# Tuning a nanobody against PqqD

The target is the pyrroloquinoline quinone biosynthesis peptide chaperone PqqD from Alphaproteobacteria: MRPERRRAFVTPASRPRLRRHVRLQFDPVRNAWALLSPERVFWPDEVSLDILRRCDGQATMGEMVSALAAEYDADEREVAADVTAFLQEWTDNLLVTL

The starting nanobody, numbered sequentially along its chain, is: QVQLVESGGGLVQAGGSLRLSCAASGNISIIKEMGWYRQTPGSQRELVATIRYTPSNPAGNTNYVDSVKGRFTISGDNAKNTVYLQMSSLKPEDTAVYYCNLLQSLSSSGLYEEYWGQGTQVTVSS

The predicted pose of the binder on its target:
Amino acid sequence: MRPERRRAFVTPASRPRLRRHVRLQFDPVRNAWALLSPERVFWPDEVSLDILRRCDGQATMGEMVSALAAEYDADEREVAADVTAFLQEWTDNLLVTL
Amino acid sequence: QVQLVESGGGLVQAGGSLRLSCAASGNISIIKEMGWYRQTPGSQRELVATIRYTPSNPAGNTNYVDSVKGRFTISGDNAKNTVYLQMSSLKPEDTAVYYCNLLQSLSSSGLYEEYWGQGTQVTVSS
């Protein structure tokens, strides 16, 4: 097996960033944004796209949660649970680094 | 993984009809959308028709490129993970390789995984 990766856990202080060679790119065929990785193409829904755009290595997860809760007029605890679950899944799939 | 198997392409005279089928098999999760795209040499792949499933419309919401409206009909059979494209009043400009496309949900991530078929040739002679 190639080097095993320790599972990184998402915390409010995490500063998520798209991994090297992972990027968002507009696809004119679908008229939508794709998340491109070396081996797979993914299609984020609207909320996922908003979170991915904030994964710039500068914003903390806590800051993302506050901004998204305000934008969607939503409860911060529910937004935190959703953002945490999304970021954890994306980290586990080698799309995001924390 | 998911495999898409296309059928129904071929040679047809202008004004004729064809029915394309595409069946998905393998590790099927929640299908969000199935559709048909087409491509001619030297051009980008073009959307032809899609059927998108939502909780409010589990039978599917259809969408068509303007050039095929009134001539092509997309339909789905959710029980068989299959999509069809009924093509009528075919024109020479409909000649292309037609590709089946499927989007399905990953579990909780809000990301959809995309799969393509191998393509089937449709040739419309004048």

Every structure and binding outcome here is predicted by computation, not measured.

1. What does L111Y do in the nanobody's CDR3 loop? It comes out behind the starting design in the prediction. Tyrosine replaces a branched, nonpolar side chain with a ring and a hydroxyl. Neither design has a reliable placement on PqqD, so no contact can be blamed.

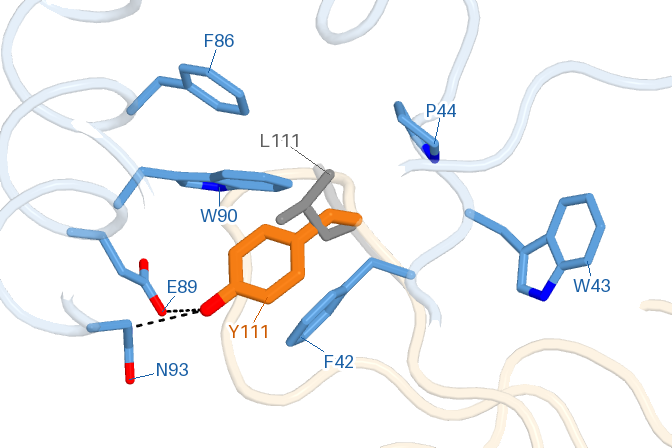
L111Y near target F42, W43, P44 and W90, with the old side chain gray, the new one orange and the target's residues blue. Only one of the repeated predictions is pictured each time, with dashes for its possible hydrogen bonds; the text follows the consensus of the predictions, so the two can differ.

2. How does L111I compare? It also lands behind in the prediction. Isoleucine matches leucine in size but branches closer to the backbone. Shape may matter here, though the binding mode is too uncertain to say.

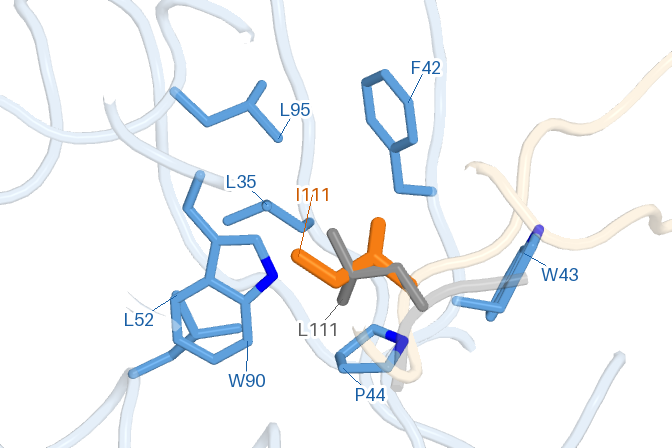
L111I with target L35, F42, P44 and W90.

3. What about L103Y, earlier in CDR3? The prediction puts it about level with the start, which remains the current lead. The larger ring brings no evident gain or cost, and the nanobody's placement stays unresolved.

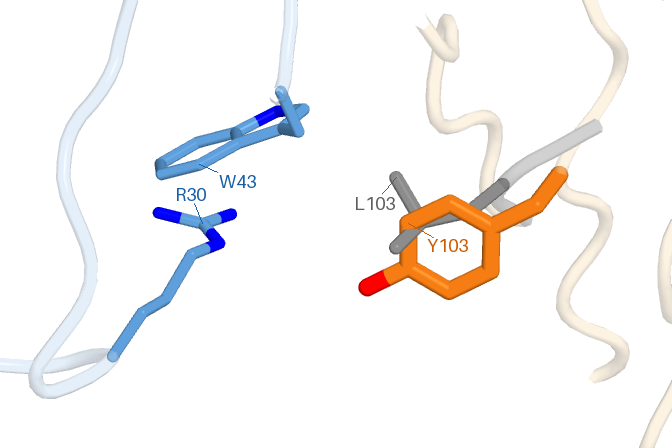
L103Y beside target R30 and W43.

4. Does Y112F change anything? It roughly ties in the prediction and is not kept. The mutation removes a hydroxyl while preserving the ring, hinting that the hydroxyl matters little in this still unsettled complex.

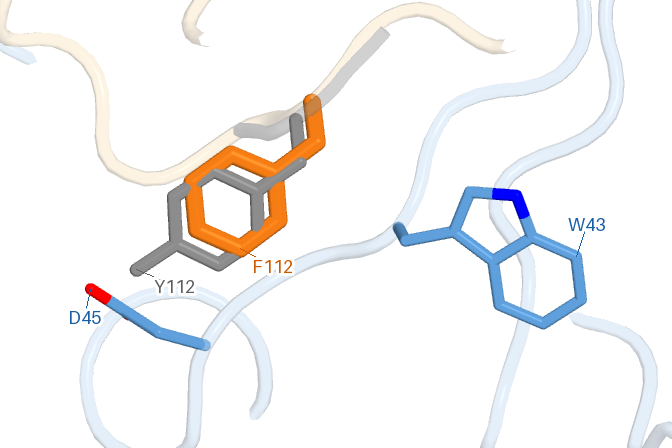
Y112F beside target W43 and D45.

5. How does L111F fare? The prediction places it behind the current lead. Phenylalanine is tyrosine without the hydroxyl, so that polar group alone is unlikely to explain round 1. There are still no trustworthy contacts to consult.

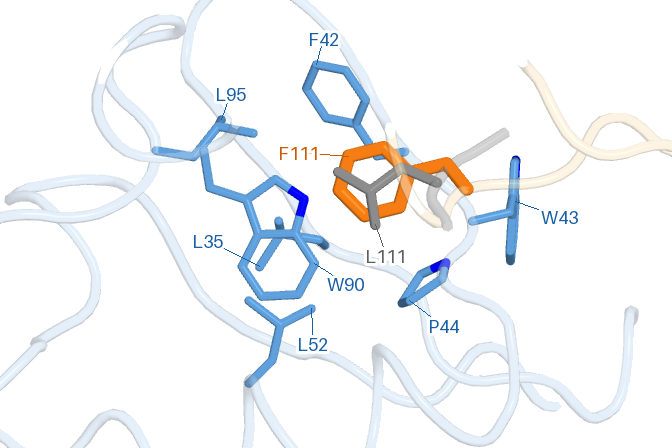
L111F with target L35, F42, P44 and W90.

6. What follows from E114V, toward the end of CDR3? It comes out behind in the prediction. Valine gives up glutamate's negative charge and reach, but without a settled pose, neither loss can be tied to a target residue.

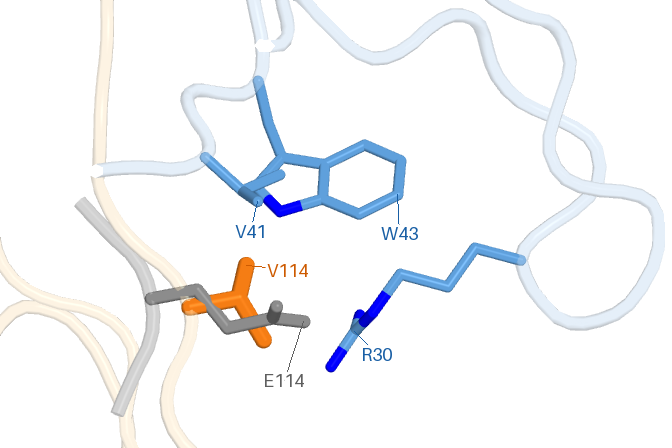
E114V near target R30, V41 and W43.

7. Where does L111G land? It falls behind in the prediction. Glycine removes the side chain and loosens the backbone. Either could be costly, and the uncertain complex cannot tell them apart.

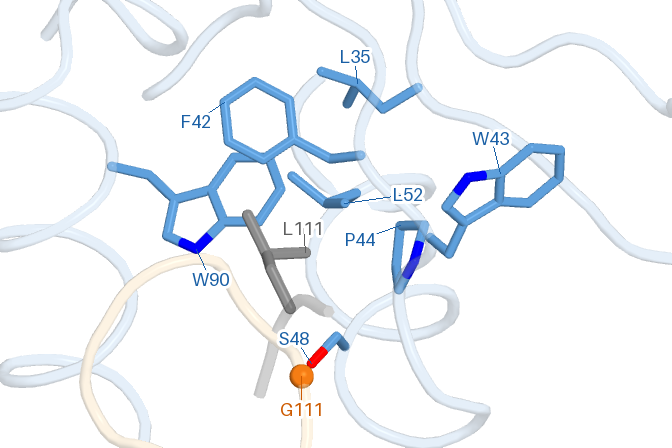
L111G with target L35, F42, P44 and W90.

8. And G110F, one position earlier? This design trails the current lead in the prediction. Phenylalanine adds bulk and restricts a backbone that glycine leaves free to bend. The model again offers no dependable pose to explain the result.

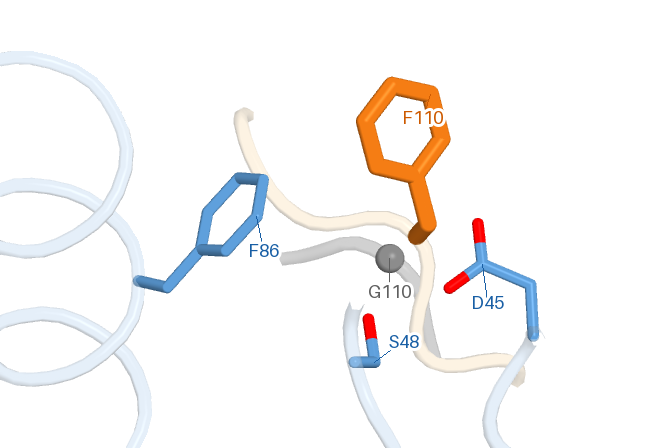
G110F near target D45, S48 and F86.

9. What does E114W bring? It finishes behind in the prediction. A large neutral side chain now joins a small one in failing to match glutamate. The lost charge is a plausible common cause, though no reliable contacts show it.

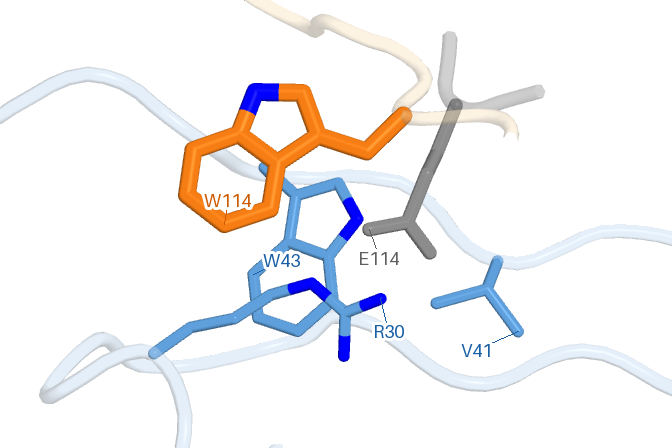
E114W near target R30, V41 and W43.

10. How does CDR3 take S109V? The mutant comes out behind in the prediction. Valine trades serine's hydroxyl for a branched, nonpolar group, which could disturb the loop's shape or its hydrogen bonding. Its place on PqqD remains unclear.

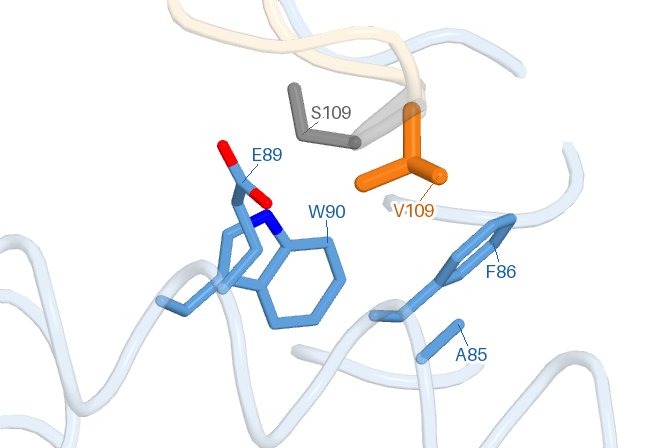
S109V with target A85, F86, E89 and W90.

11. What happens with G110E? It ends up behind in the prediction, again without a convincing pose. Since an acidic and an aromatic replacement both lose ground, glycine's small size or flexibility may be what suits this position.

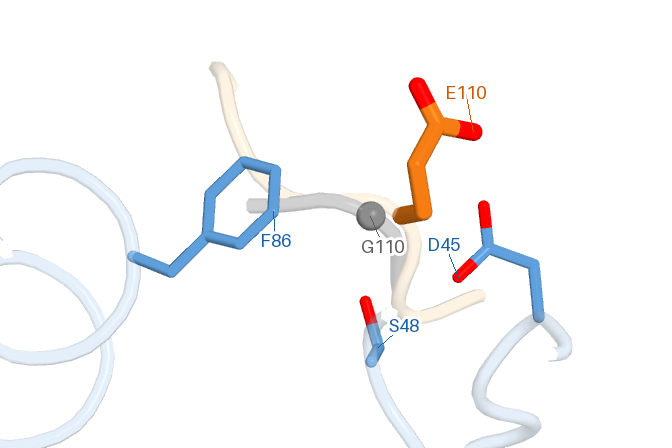
G110E near target D45, S48 and F86.

12. What does I30P do over in CDR1? It comes out far ahead in the prediction and becomes the current lead. The nanobody now has a credible pose on PqqD, yet its P30 makes no consistent contact with the target. The effect is presumably indirect: proline restricts the backbone and may hold CDR1 in a shape that suits binding.

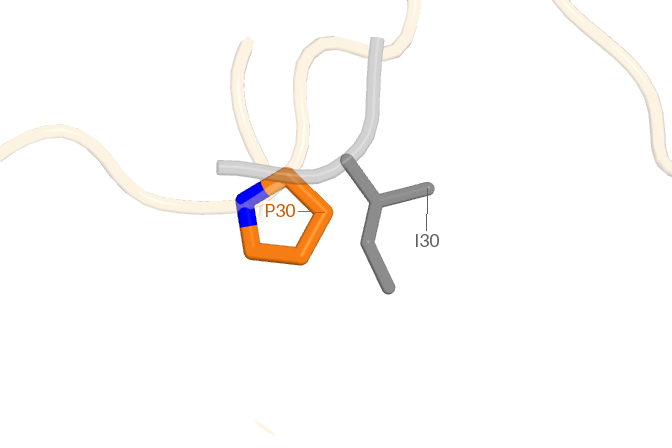
I30P, with no target residue close enough to be drawn.

13. With P30 in place, how does S108R fare in CDR3? It moves ahead in the prediction and is carried forward. The old serine only grazes target F86, whereas the arginine forms a backbone hydrogen bond with target E89. The nanobody's S107 also gains packing against E89, and its framework residue Y37 against target V29. No salt bridge appears at the arginine, so a better seated loop is a likelier explanation than charge pairing.

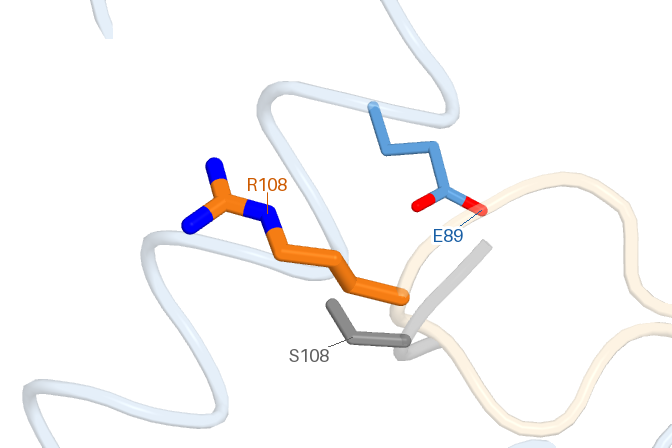
S108R beside target E89.

14. What does E114L do to the current lead? It drops behind in the prediction. The glutamate forms a salt bridge with target R30, hydrogen bonds to W43, and meets V41 through both packing and a backbone hydrogen bond. Leucine merely rests against R30 and W43. The nanobody's Y37, N101 and L103 lose their contacts with R30 too, while its Q44 picks up target V29. Together with the valine and tryptophan results, this suggests that the acid organizes a whole network around the target's arginine.

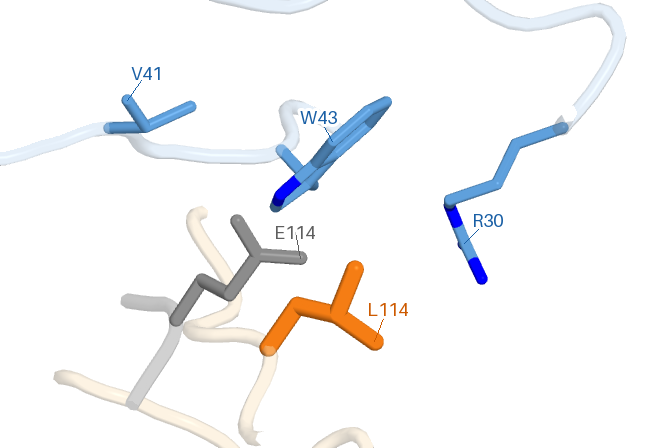
E114L with target R30, V41 and W43.

15. Where does L111N leave the design? Far behind in the prediction. The leucine nestles among target L35, F42, P44 and W90, and with asparagine the model no longer finds a reliable pose. A polar amide is probably a poor partner for that hydrophobic patch. Because isoleucine, phenylalanine, tyrosine and glycine all trailed in the starting background, the site appears to favor leucine's shape as well as its nonpolar character.

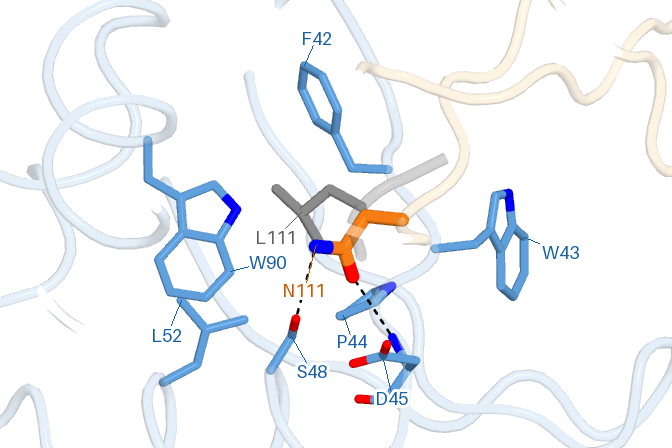
L111N with target F42, P44, L52 and W90.

16. How does N101Y play out at the base of CDR3? It comes out behind in the prediction. Tyrosine hydrogen bonds to target R30 just as asparagine does, and the nanobody's E113 gains packing against target R40. However, the nanobody's E33 loses its salt bridge to R30, and its Y37 loses both R30 and V29. The larger ring seems to keep its own bond while crowding out its neighbors.

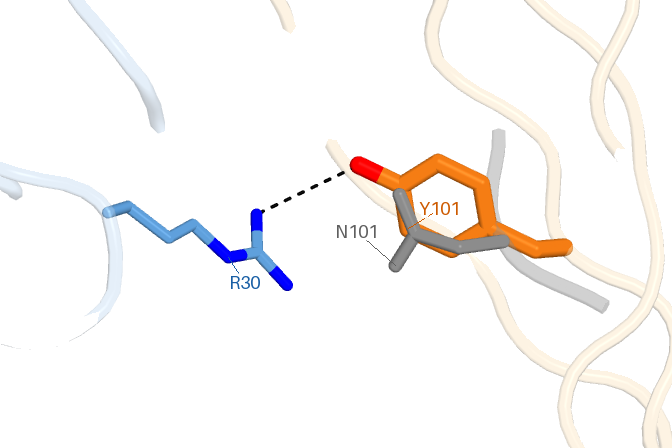
N101Y beside target R30.

17. What is the effect of Y112V? The design falls far behind in the prediction. Both residues make the same backbone hydrogen bond with target W43, so the damage shows up elsewhere: the nanobody's Y37, L103 and S107 stop packing against target V29, W43 and E89, respectively. Phenylalanine was tolerated in the starting design, which suggests that the ring supports the loop's shape in a way valine cannot.

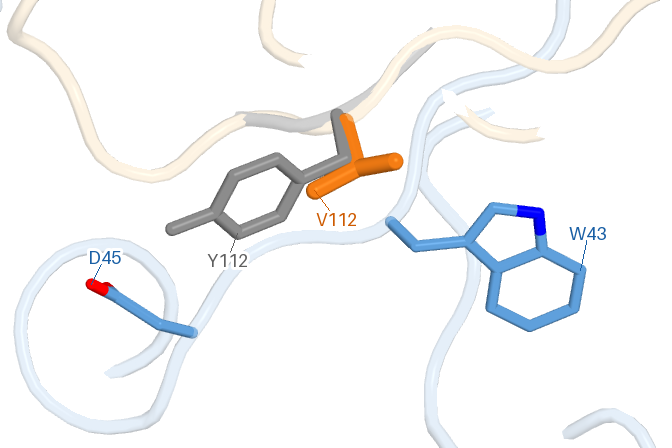
Y112V beside target W43 and D45.

18. How does R108N compare with the current lead? It comes out ahead in the prediction and is kept. Asparagine gives up the backbone hydrogen bond to target E89 and only brushes F86, while the nanobody's L106 and S107 stop packing against E89. In exchange, its S109 shifts from target F86 to E89 and gains a backbone hydrogen bond with W90. A positive charge is evidently unnecessary here. The gain may come from repositioning S109, though the contacts alone do not settle why asparagine beats both arginine and serine.

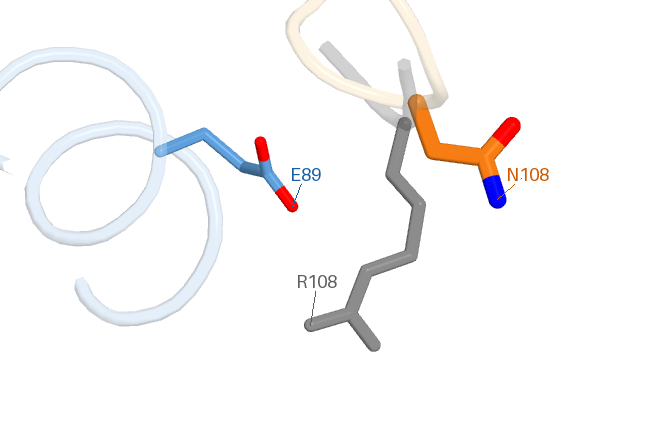
R108N beside target E89.

The best design overall carries I30P/S108N. It comes out far ahead of the start in the prediction, with a confidently modelled interface.

Its sequence is: QVQLVESGGGLVQAGGSLRLSCAASGNISPIKEMGWYRQTPGSQRELVATIRYTPSNPAGNTNYVDSVKGRFTISGDNAKNTVYLQMSSLKPEDTAVYYCNLLQSLSNSGLYEEYWGQGTQVTVSS

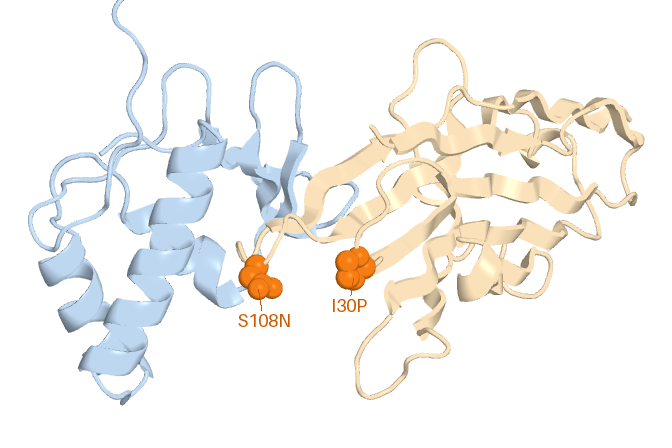
The final complex, with the target pale blue, the nanobody pale orange and the side chains that differ from the start as orange spheres.

So what does PqqD want from a binder? The predictions favor a CDR3 that pairs with the target's strand, using backbone hydrogen bonds from nanobody Y112 to target W43 and from nanobody E114 to target V41. They favor leucine at nanobody position 111 for the hydrophobic patch of target L35, F42, P44 and W90, and an aromatic ring at 112. Glycine suits 110, where the backbone bonds to target D45 and S48. The nanobody's L103 and L106 add packing against target W43 and F42, respectively.

The polar side of the modelled interface centers on target R30. It takes salt bridges from the nanobody's E33 and E114 and hydrogen bonds from its Y37 and compact N101, although the nanobody's R52 puts a like charge nearby. Nanobody E113 pairs with target R40, while the small serines at 107 and 109 meet the target's helix at E89 and W90.

The predictions disfavor removing the acid at nanobody position 114, replacing L111, adding bulk at 101 or 110, and putting valine at 109 or 112. They favor proline at 30 and asparagine at 108, two residues that hardly touch PqqD and probably help by shaping the nanobody's loops.